Covering a protein surface that mixes aromatic rings, aliphatic side chains and exposed backbone means displacing water from the greasy parts without stranding the polar ones. Here that surface belonged to a bacterial 4Fe-4S dicluster domain-containing protein, and the binder was a nanobody. All structures and binding effects below were computed, not measured.

Target: MDRSTEPDAPKKTPATIAIREEWCKGCEFCVTYCPREVLAMQGSLAVAVKPEQCTRCQICVWICPDFAIKVT

Starting nanobody: QVQLVESGGGLVQAGGSLRLSCAASRRDDNLILMAWFRQAPGKEREFVAKIIVKPGVTTYGDSVKGRFTISRDNAEYLVYLQMDSLKPEDTAVYYCAALYREYDGGYRYYFKYWGQGTQVTVSS

Backbone model:
Amino acid sequence: MDRSTEPDAPKKTPATIAIREEWCKGCEFCVTYCPREVLAMQGSLAVAVKPEQCTRCQICVWICPDFAIKVT
Amino acid sequence: QVQLVESGGGLVQAGGSLRLSCAASRRDDNLILMAWFRQAPGKEREFVAKIIVKPGVTTYGDSVKGRFTISRDNAEYLVYLQMDSLKPEDTAVYYCAALYREYDGGYRYYFKYWGQGTQVTVSS
């Protein structure tokens, strides 16, 4: 694979997705509305399973009824 | 593309009530949630309340919990903010905002559409 054809990745910072597990009530809204399938349910808790696919759209932050998720 | 129009603001005595309305011009399944924000003179804009369109789950800012109620009508074109037990500290311009799932090459936006605001003044 020729590295010269790849995007300039060093200038992008991967998204940090923080989930306050004690606030998460297992409603699954963030999983349902994530357009990149970044989030999944692990038992009754939302977790980030594909954080590298996050576009920082902030939908999960605002869709969470308890404000349990932050994306930076 | 989408117009949000607030109404129902005005002058009220402390302890009184007002009901704000927000009408969205576009109805479609890409509307994810609607929210109310407020901004008092010299202060940052503050989250007041939000409602997730389906299934209608609501969330409130700490300063208004128990006093304000956000709701939608069955037509899903109108969002209301019932404001009870009003205090002078509630004086602000109230803004309706909508979060749509928008695509123009895969991008999504924070609250892309905002109303012009409606003044609420609570006198002591």

Residues are numbered sequentially along each chain, not by an antibody scheme. Initially, the nanobody's CDR1 lay against the target's Y33, I59, W62 and I63, its CDR2 reached from F29 to F67, and its framework F37 and F47 and CDR3 F111 gathered around target W62. Each round mutated the parent, the best nanobody so far.

The first round, P55V, was predicted to help binding greatly. Proline and valine at this CDR2 position both rested on target F29, but the pose shifted. Releasing proline's backbone constraint may have let the loop settle better. This became the parent.

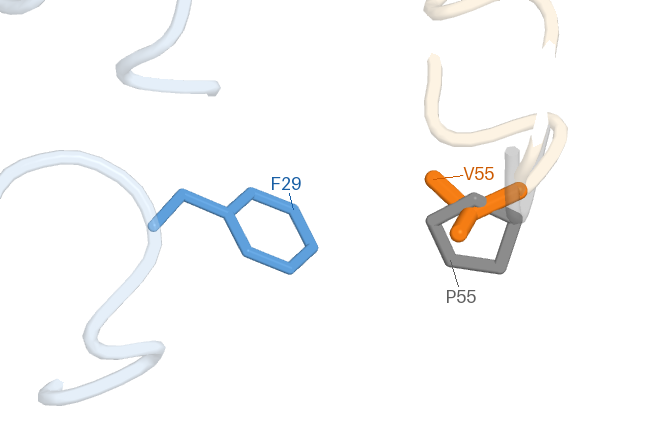
P55V beside target F29, with the old binder laid onto the new pose and, as in all close-ups, the old side chain gray, the new one orange and target residues blue. Throughout, dashed lines are the polar contacts of just the one model drawn; the text goes by what most predictions agree on, which may be fewer bonds.

V55Y/Y110V raised predicted affinity. Tyrosine at 55 kept target F29 and added Y33, plausibly because its ring could span both aromatics. In CDR3, Y110 had made no steady contact, whereas valine met target Q58 and W62. The pose moved again, and the credit could not be divided. Both mutations were carried forward.

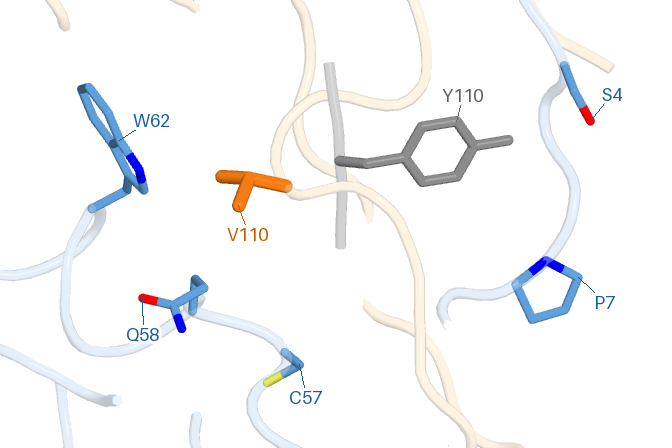
Y110V with target C57, Q58 and W62.

The Y55D mutant was expected to bind far less avidly than the parent. Aspartate still touched target F29 but lost Y33, and binder T59 stopped packing against target P65. A short, charged side chain was probably a poor cover for aromatic rings.

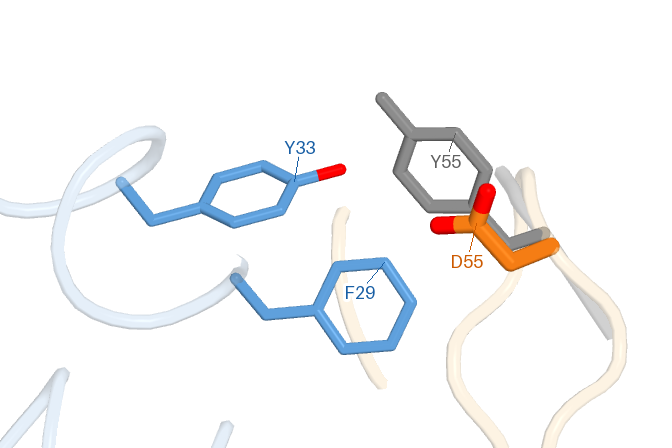
Y55D with target F29 and Y33.

The I32P/T59V form gripped the target much less tightly in the model, with no reliable pose. In the parent, CDR1 I32 touched target Y33 and I63, while CDR2 T59 lay against target P65 and F67 and hydrogen-bonded to the P65 backbone. Valine lacks threonine's hydroxyl and proline restricts a loop, so either could have been responsible.

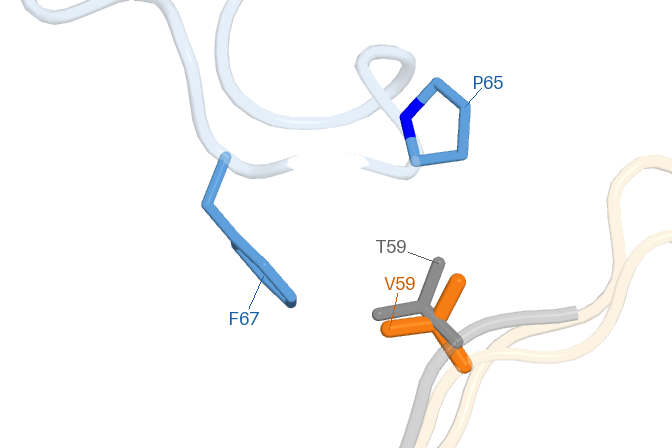
T59V with target P65 and F67.

For Y55W, the prediction was weaker binding than the parent. Tryptophan retained target F29 and Y33 and added T32, while binder I32 gained target I59. The extra contacts did not explain the decline; perhaps the larger ring fitted less comfortably.

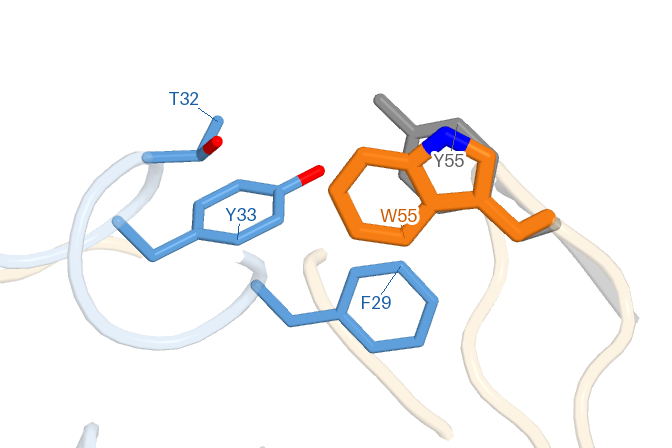
Y55W with target F29, T32 and Y33.

Next came L31P/Y107R, computed to hurt binding badly. Neither residue at CDR1 position 31 held a steady contact, and arginine at CDR3 position 107 lost tyrosine's contact with target T55. As the pose shifted, binder V110 gained target I59, but binder K50 no longer packed against target W62. Either mutation might have disturbed the seating.

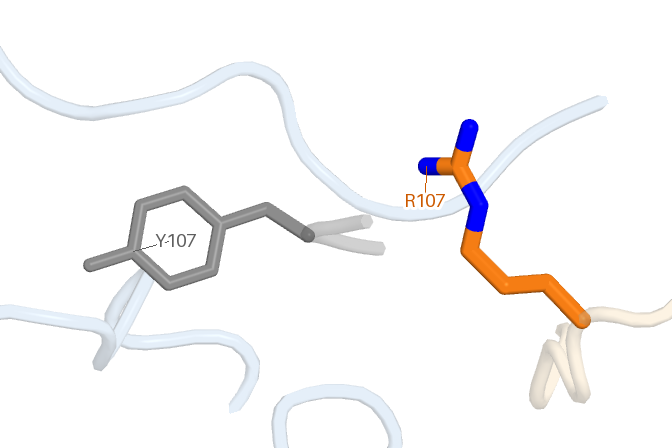
Y107R, with the old binder laid onto the new pose and no target residue near enough to draw.

The effect of L99I/Y109H was a rise in modelled affinity. At CDR3 position 99, leucine had touched target I59, and isoleucine lay against W62 instead. Position 109 had no steady partner before or after. Better packing around the target's tryptophan was a plausible cause, though an indirect effect of histidine remained possible. The double mutant became the parent.

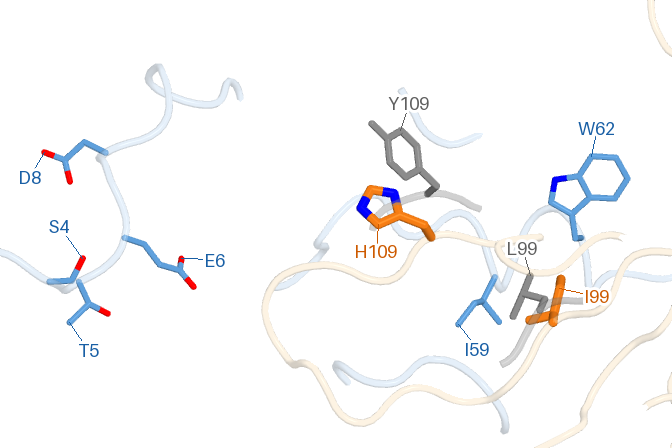
L99I/Y109H with target residues including D8, I59 and W62.

The L33Y/G105A mutant was predicted to bind far less avidly, and no trustworthy pose emerged. CDR1 L33 had rested on target I63, and CDR3 G105 had only grazed target T55. Tyrosine may have crowded the leucine's space, or alanine may have disfavored a loop shape open to glycine.

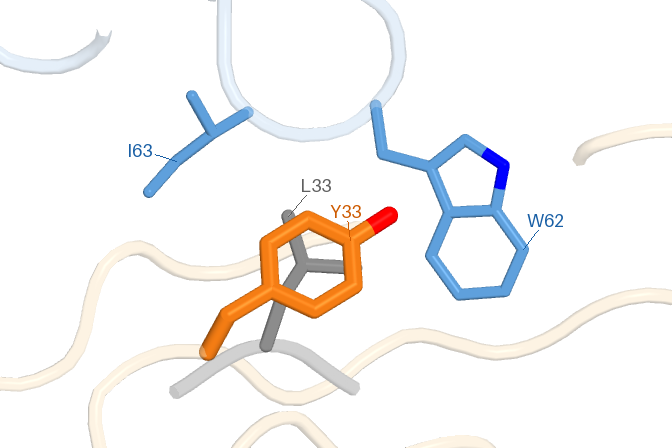
L33Y with target W62 and I63.

With R108Y, the computed grip was about as tight as before. The CDR3 arginine had no steady partner, while tyrosine reached target P35 and I59. These added contacts brought no clear benefit, and the parent was kept.

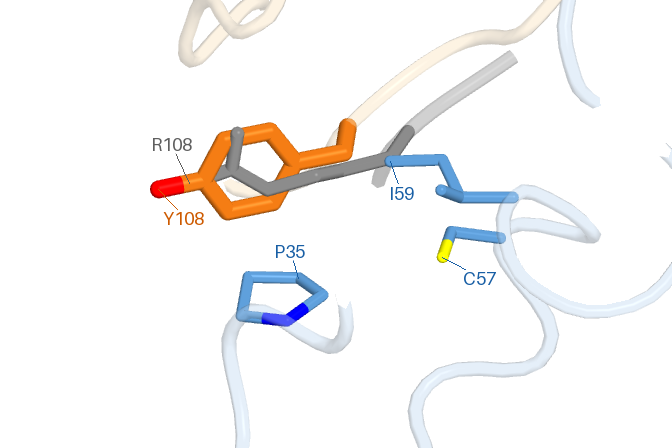
R108Y with target P35, C57 and I59.

The L33M/V57N variant was expected to show much weaker binding. Methionine at 33 kept target I63 and added W62. In CDR2, V57 had touched target F29 and P65, but asparagine kept only F29. A polar amide between nonpolar rings was the likelier liability, although it was not tested alone.

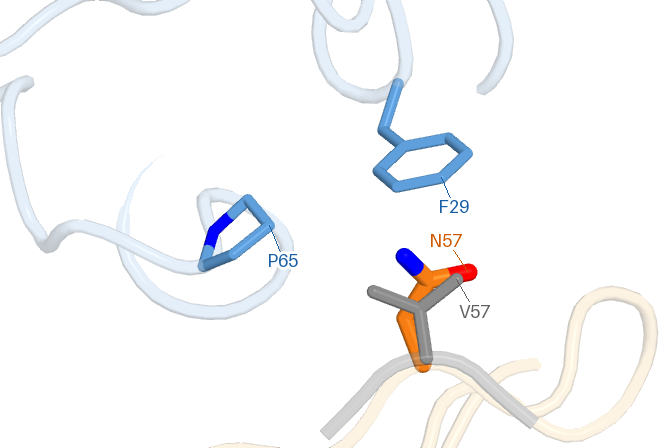
V57N with target F29 and P65.

T59K hurt predicted binding severely. Lysine still lay against target P65 and F67 and formed a salt bridge with D66, while binder I32 gained target I63 and binder K50 gained P65. However, threonine's hydrogen bond to the P65 backbone disappeared. A short, snug hydrogen-bonding residue apparently mattered more here than an ion pair on a flexible chain.

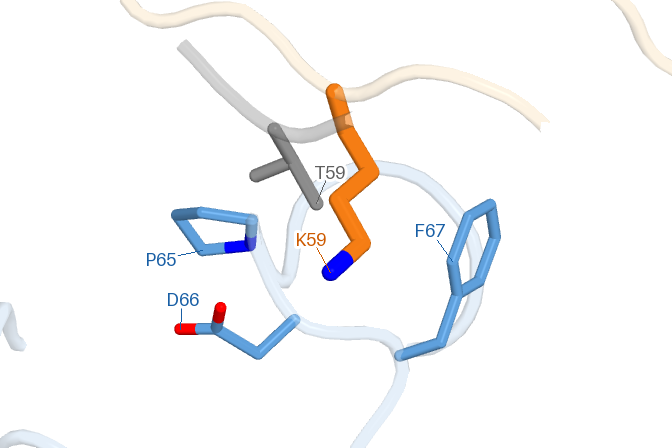
T59K with target P65, D66 and F67.

I52M/F111E sharply lowered computed affinity and left the pose uncertain. CDR2 I52 had bridged target F29 and I63, and CDR3 F111 had leaned on target W62. Putting a carboxylate beside that tryptophan looked costly, but losing isoleucine's branched shape could also have contributed.

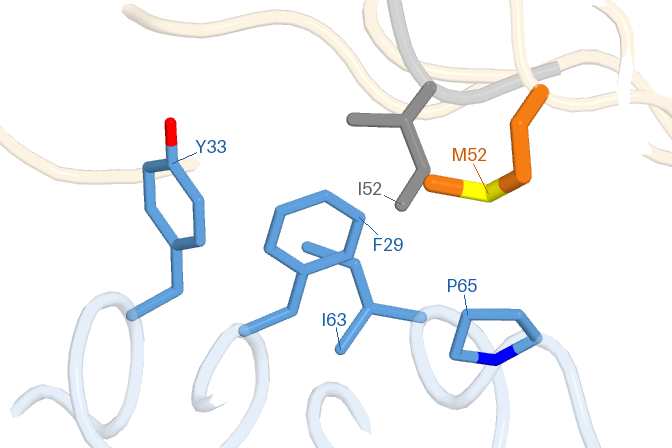
I52M with target F29, Y33, I63 and P65.

The Y55F/Y107M mutant was modelled as binding less avidly than the parent. Phenylalanine preserved the contacts with target F29 and Y33, while position 107 traded a glancing touch on target A9 for one on R56. The contacts offered little explanation, and the missing hydroxyl at 55 could not be singled out.

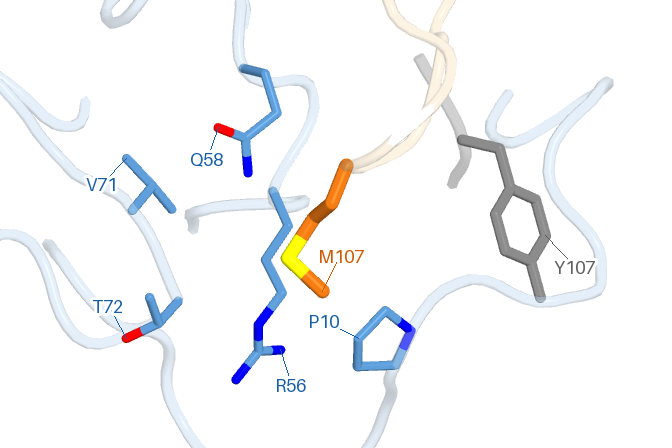
Y107M with target P10, R56 and Q58.

The I99L/V110Y form, which restored two starting residues, had a looser predicted grip. Isoleucine at 99 had packed against target W62, whereas leucine only brushed I59 and W62. Valine at 110 had touched target Q58, I59 and W62, but tyrosine kept just Q58. The pose shifted, and binder I32 gained target I63. Together, the β-branched residues seemed to fit this helix better.

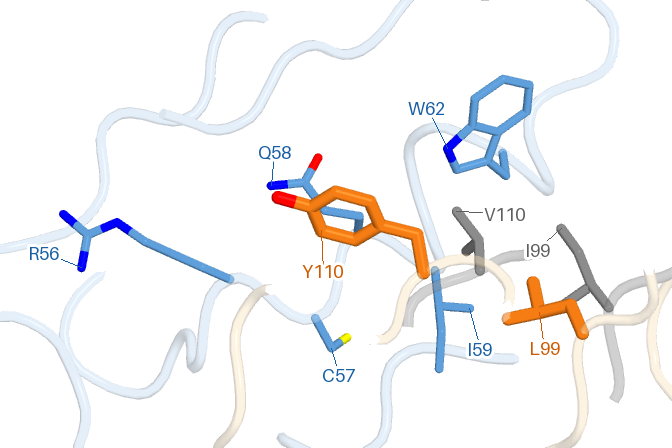
I99L/V110Y with target Q58, I59 and W62.

For I52D, much weaker binding was forecast. Aspartate scarcely reached target F29 and I63, both of which isoleucine had packed against, and binder Y55 lost target Y33. This single mutation suggested that nonpolar bulk at 52 both covered the target and supported the nearby tyrosine.

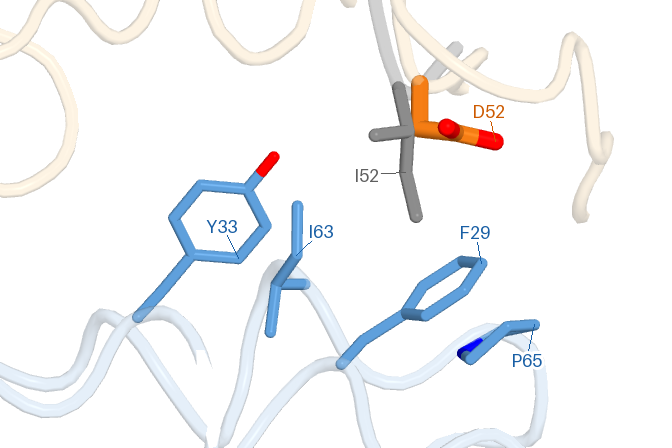
I52D with target F29, Y33, I63 and P65.

Then came T59M/G106Y, predicted to do substantial harm. Methionine kept target P65 and F67 but, like lysine, lost the backbone hydrogen bond. CDR3 G106 had skimmed target T55, tyrosine found no steady partner, and the pose shifted. This fitted a need for threonine's hydroxyl, though replacing glycine may also have hurt.

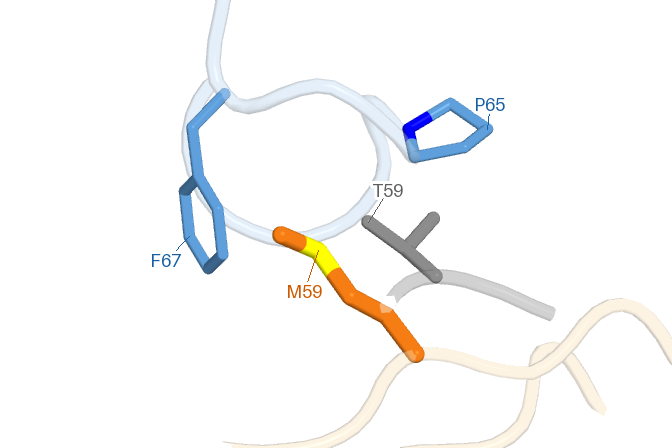
T59M with target P65 and F67.

I32N/R101S brought a steep fall in modelled affinity, with no dependable pose. Binder I32 had packed against target Y33, which CDR3 R101 had lightly touched. Both replacements were polar and offered less carbon surface, so they may have left that ring poorly covered.

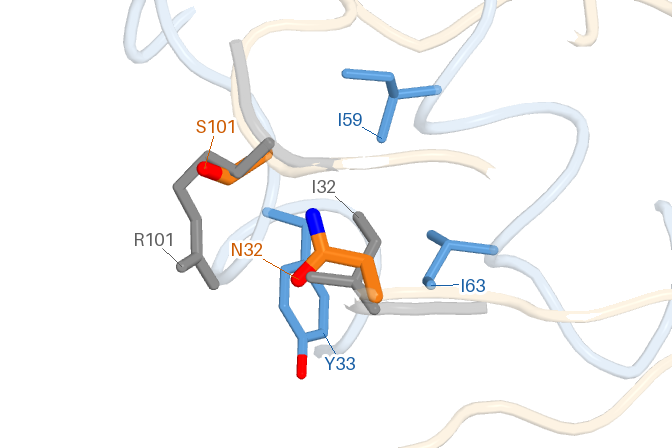
I32N/R101S, laid onto the earlier design's pose, with target Y33, I59 and I63.

The I32L/V110Y mutant was expected to bind far less avidly than the parent. Leucine at 32 retained target Y33. Tyrosine at 110 kept target Q58 and W62 but lost I59, and binder T59 stopped packing against target P65. Both rounds restoring Y110 had thus fallen short, pointing toward valine there without isolating its effect.

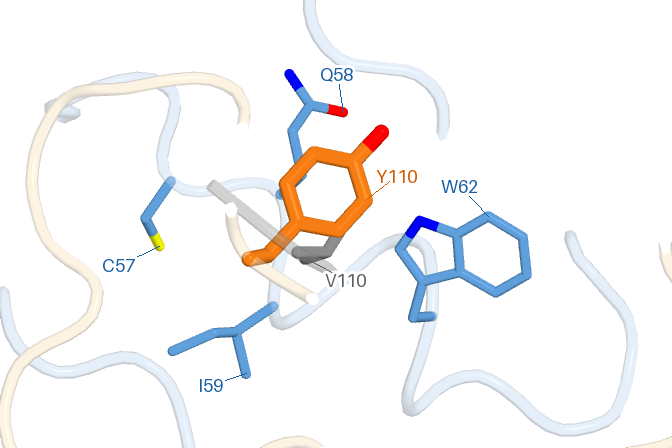
V110Y with target C57, Q58, I59 and W62.

The best design overall was the L99I/Y109H parent, which differed from the start by P55Y/L99I/Y109H/Y110V. It was predicted to bind far better than the starting nanobody, with a confidently modelled interface.

Final nanobody: QVQLVESGGGLVQAGGSLRLSCAASRRDDNLILMAWFRQAPGKEREFVAKIIVKYGVTTYGDSVKGRFTISRDNAEYLVYLQMDSLKPEDTAVYYCAAIYREYDGGYRHVFKYWGQGTQVTVSS

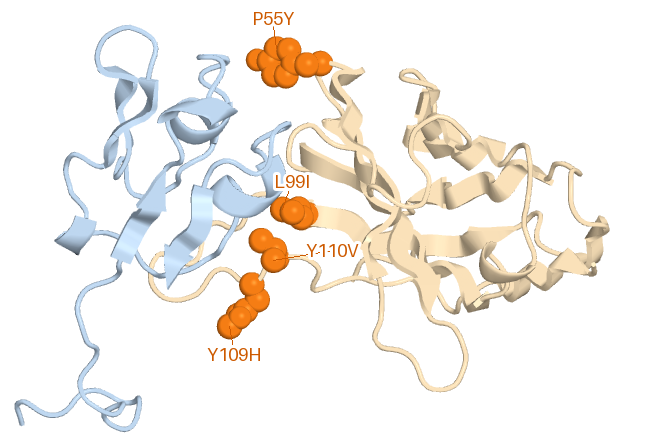
The whole final complex, with the target pale blue, the binder pale orange and side chains that differ from the start shown as orange spheres.

For this target, the predictions favored close nonpolar packing around two aromatic patches. Target W62 was surrounded by binder F37, F47, K50, I99, V110 and F111, with β-branched residues apparently suiting 99 and 110. The target's F29 and Y33 patch, with neighboring I63, was covered by binder I32, L33, I52, Y55 and V57. Isoleucine was favored over aspartate at 52, and tyrosine over tryptophan or aspartate at 55. The polar anchors were hydrogen bonds to the target backbone, from binder K50 to W62 and C64 and from binder T59 to P65. No replacement of K50 was tested, and every variant replacing T59 fared much worse.

The predictions argued against carboxylates on the aromatic patches and long side chains at binder position 59. Less certainly, since the mutations came in pairs, they disfavored changing the aliphatic residues at binder positions 32, 33 and 57, replacing the CDR3 glycines at 105 and 106, or putting proline into CDR1. Added contacts, even a salt bridge, did not by themselves improve predicted binding.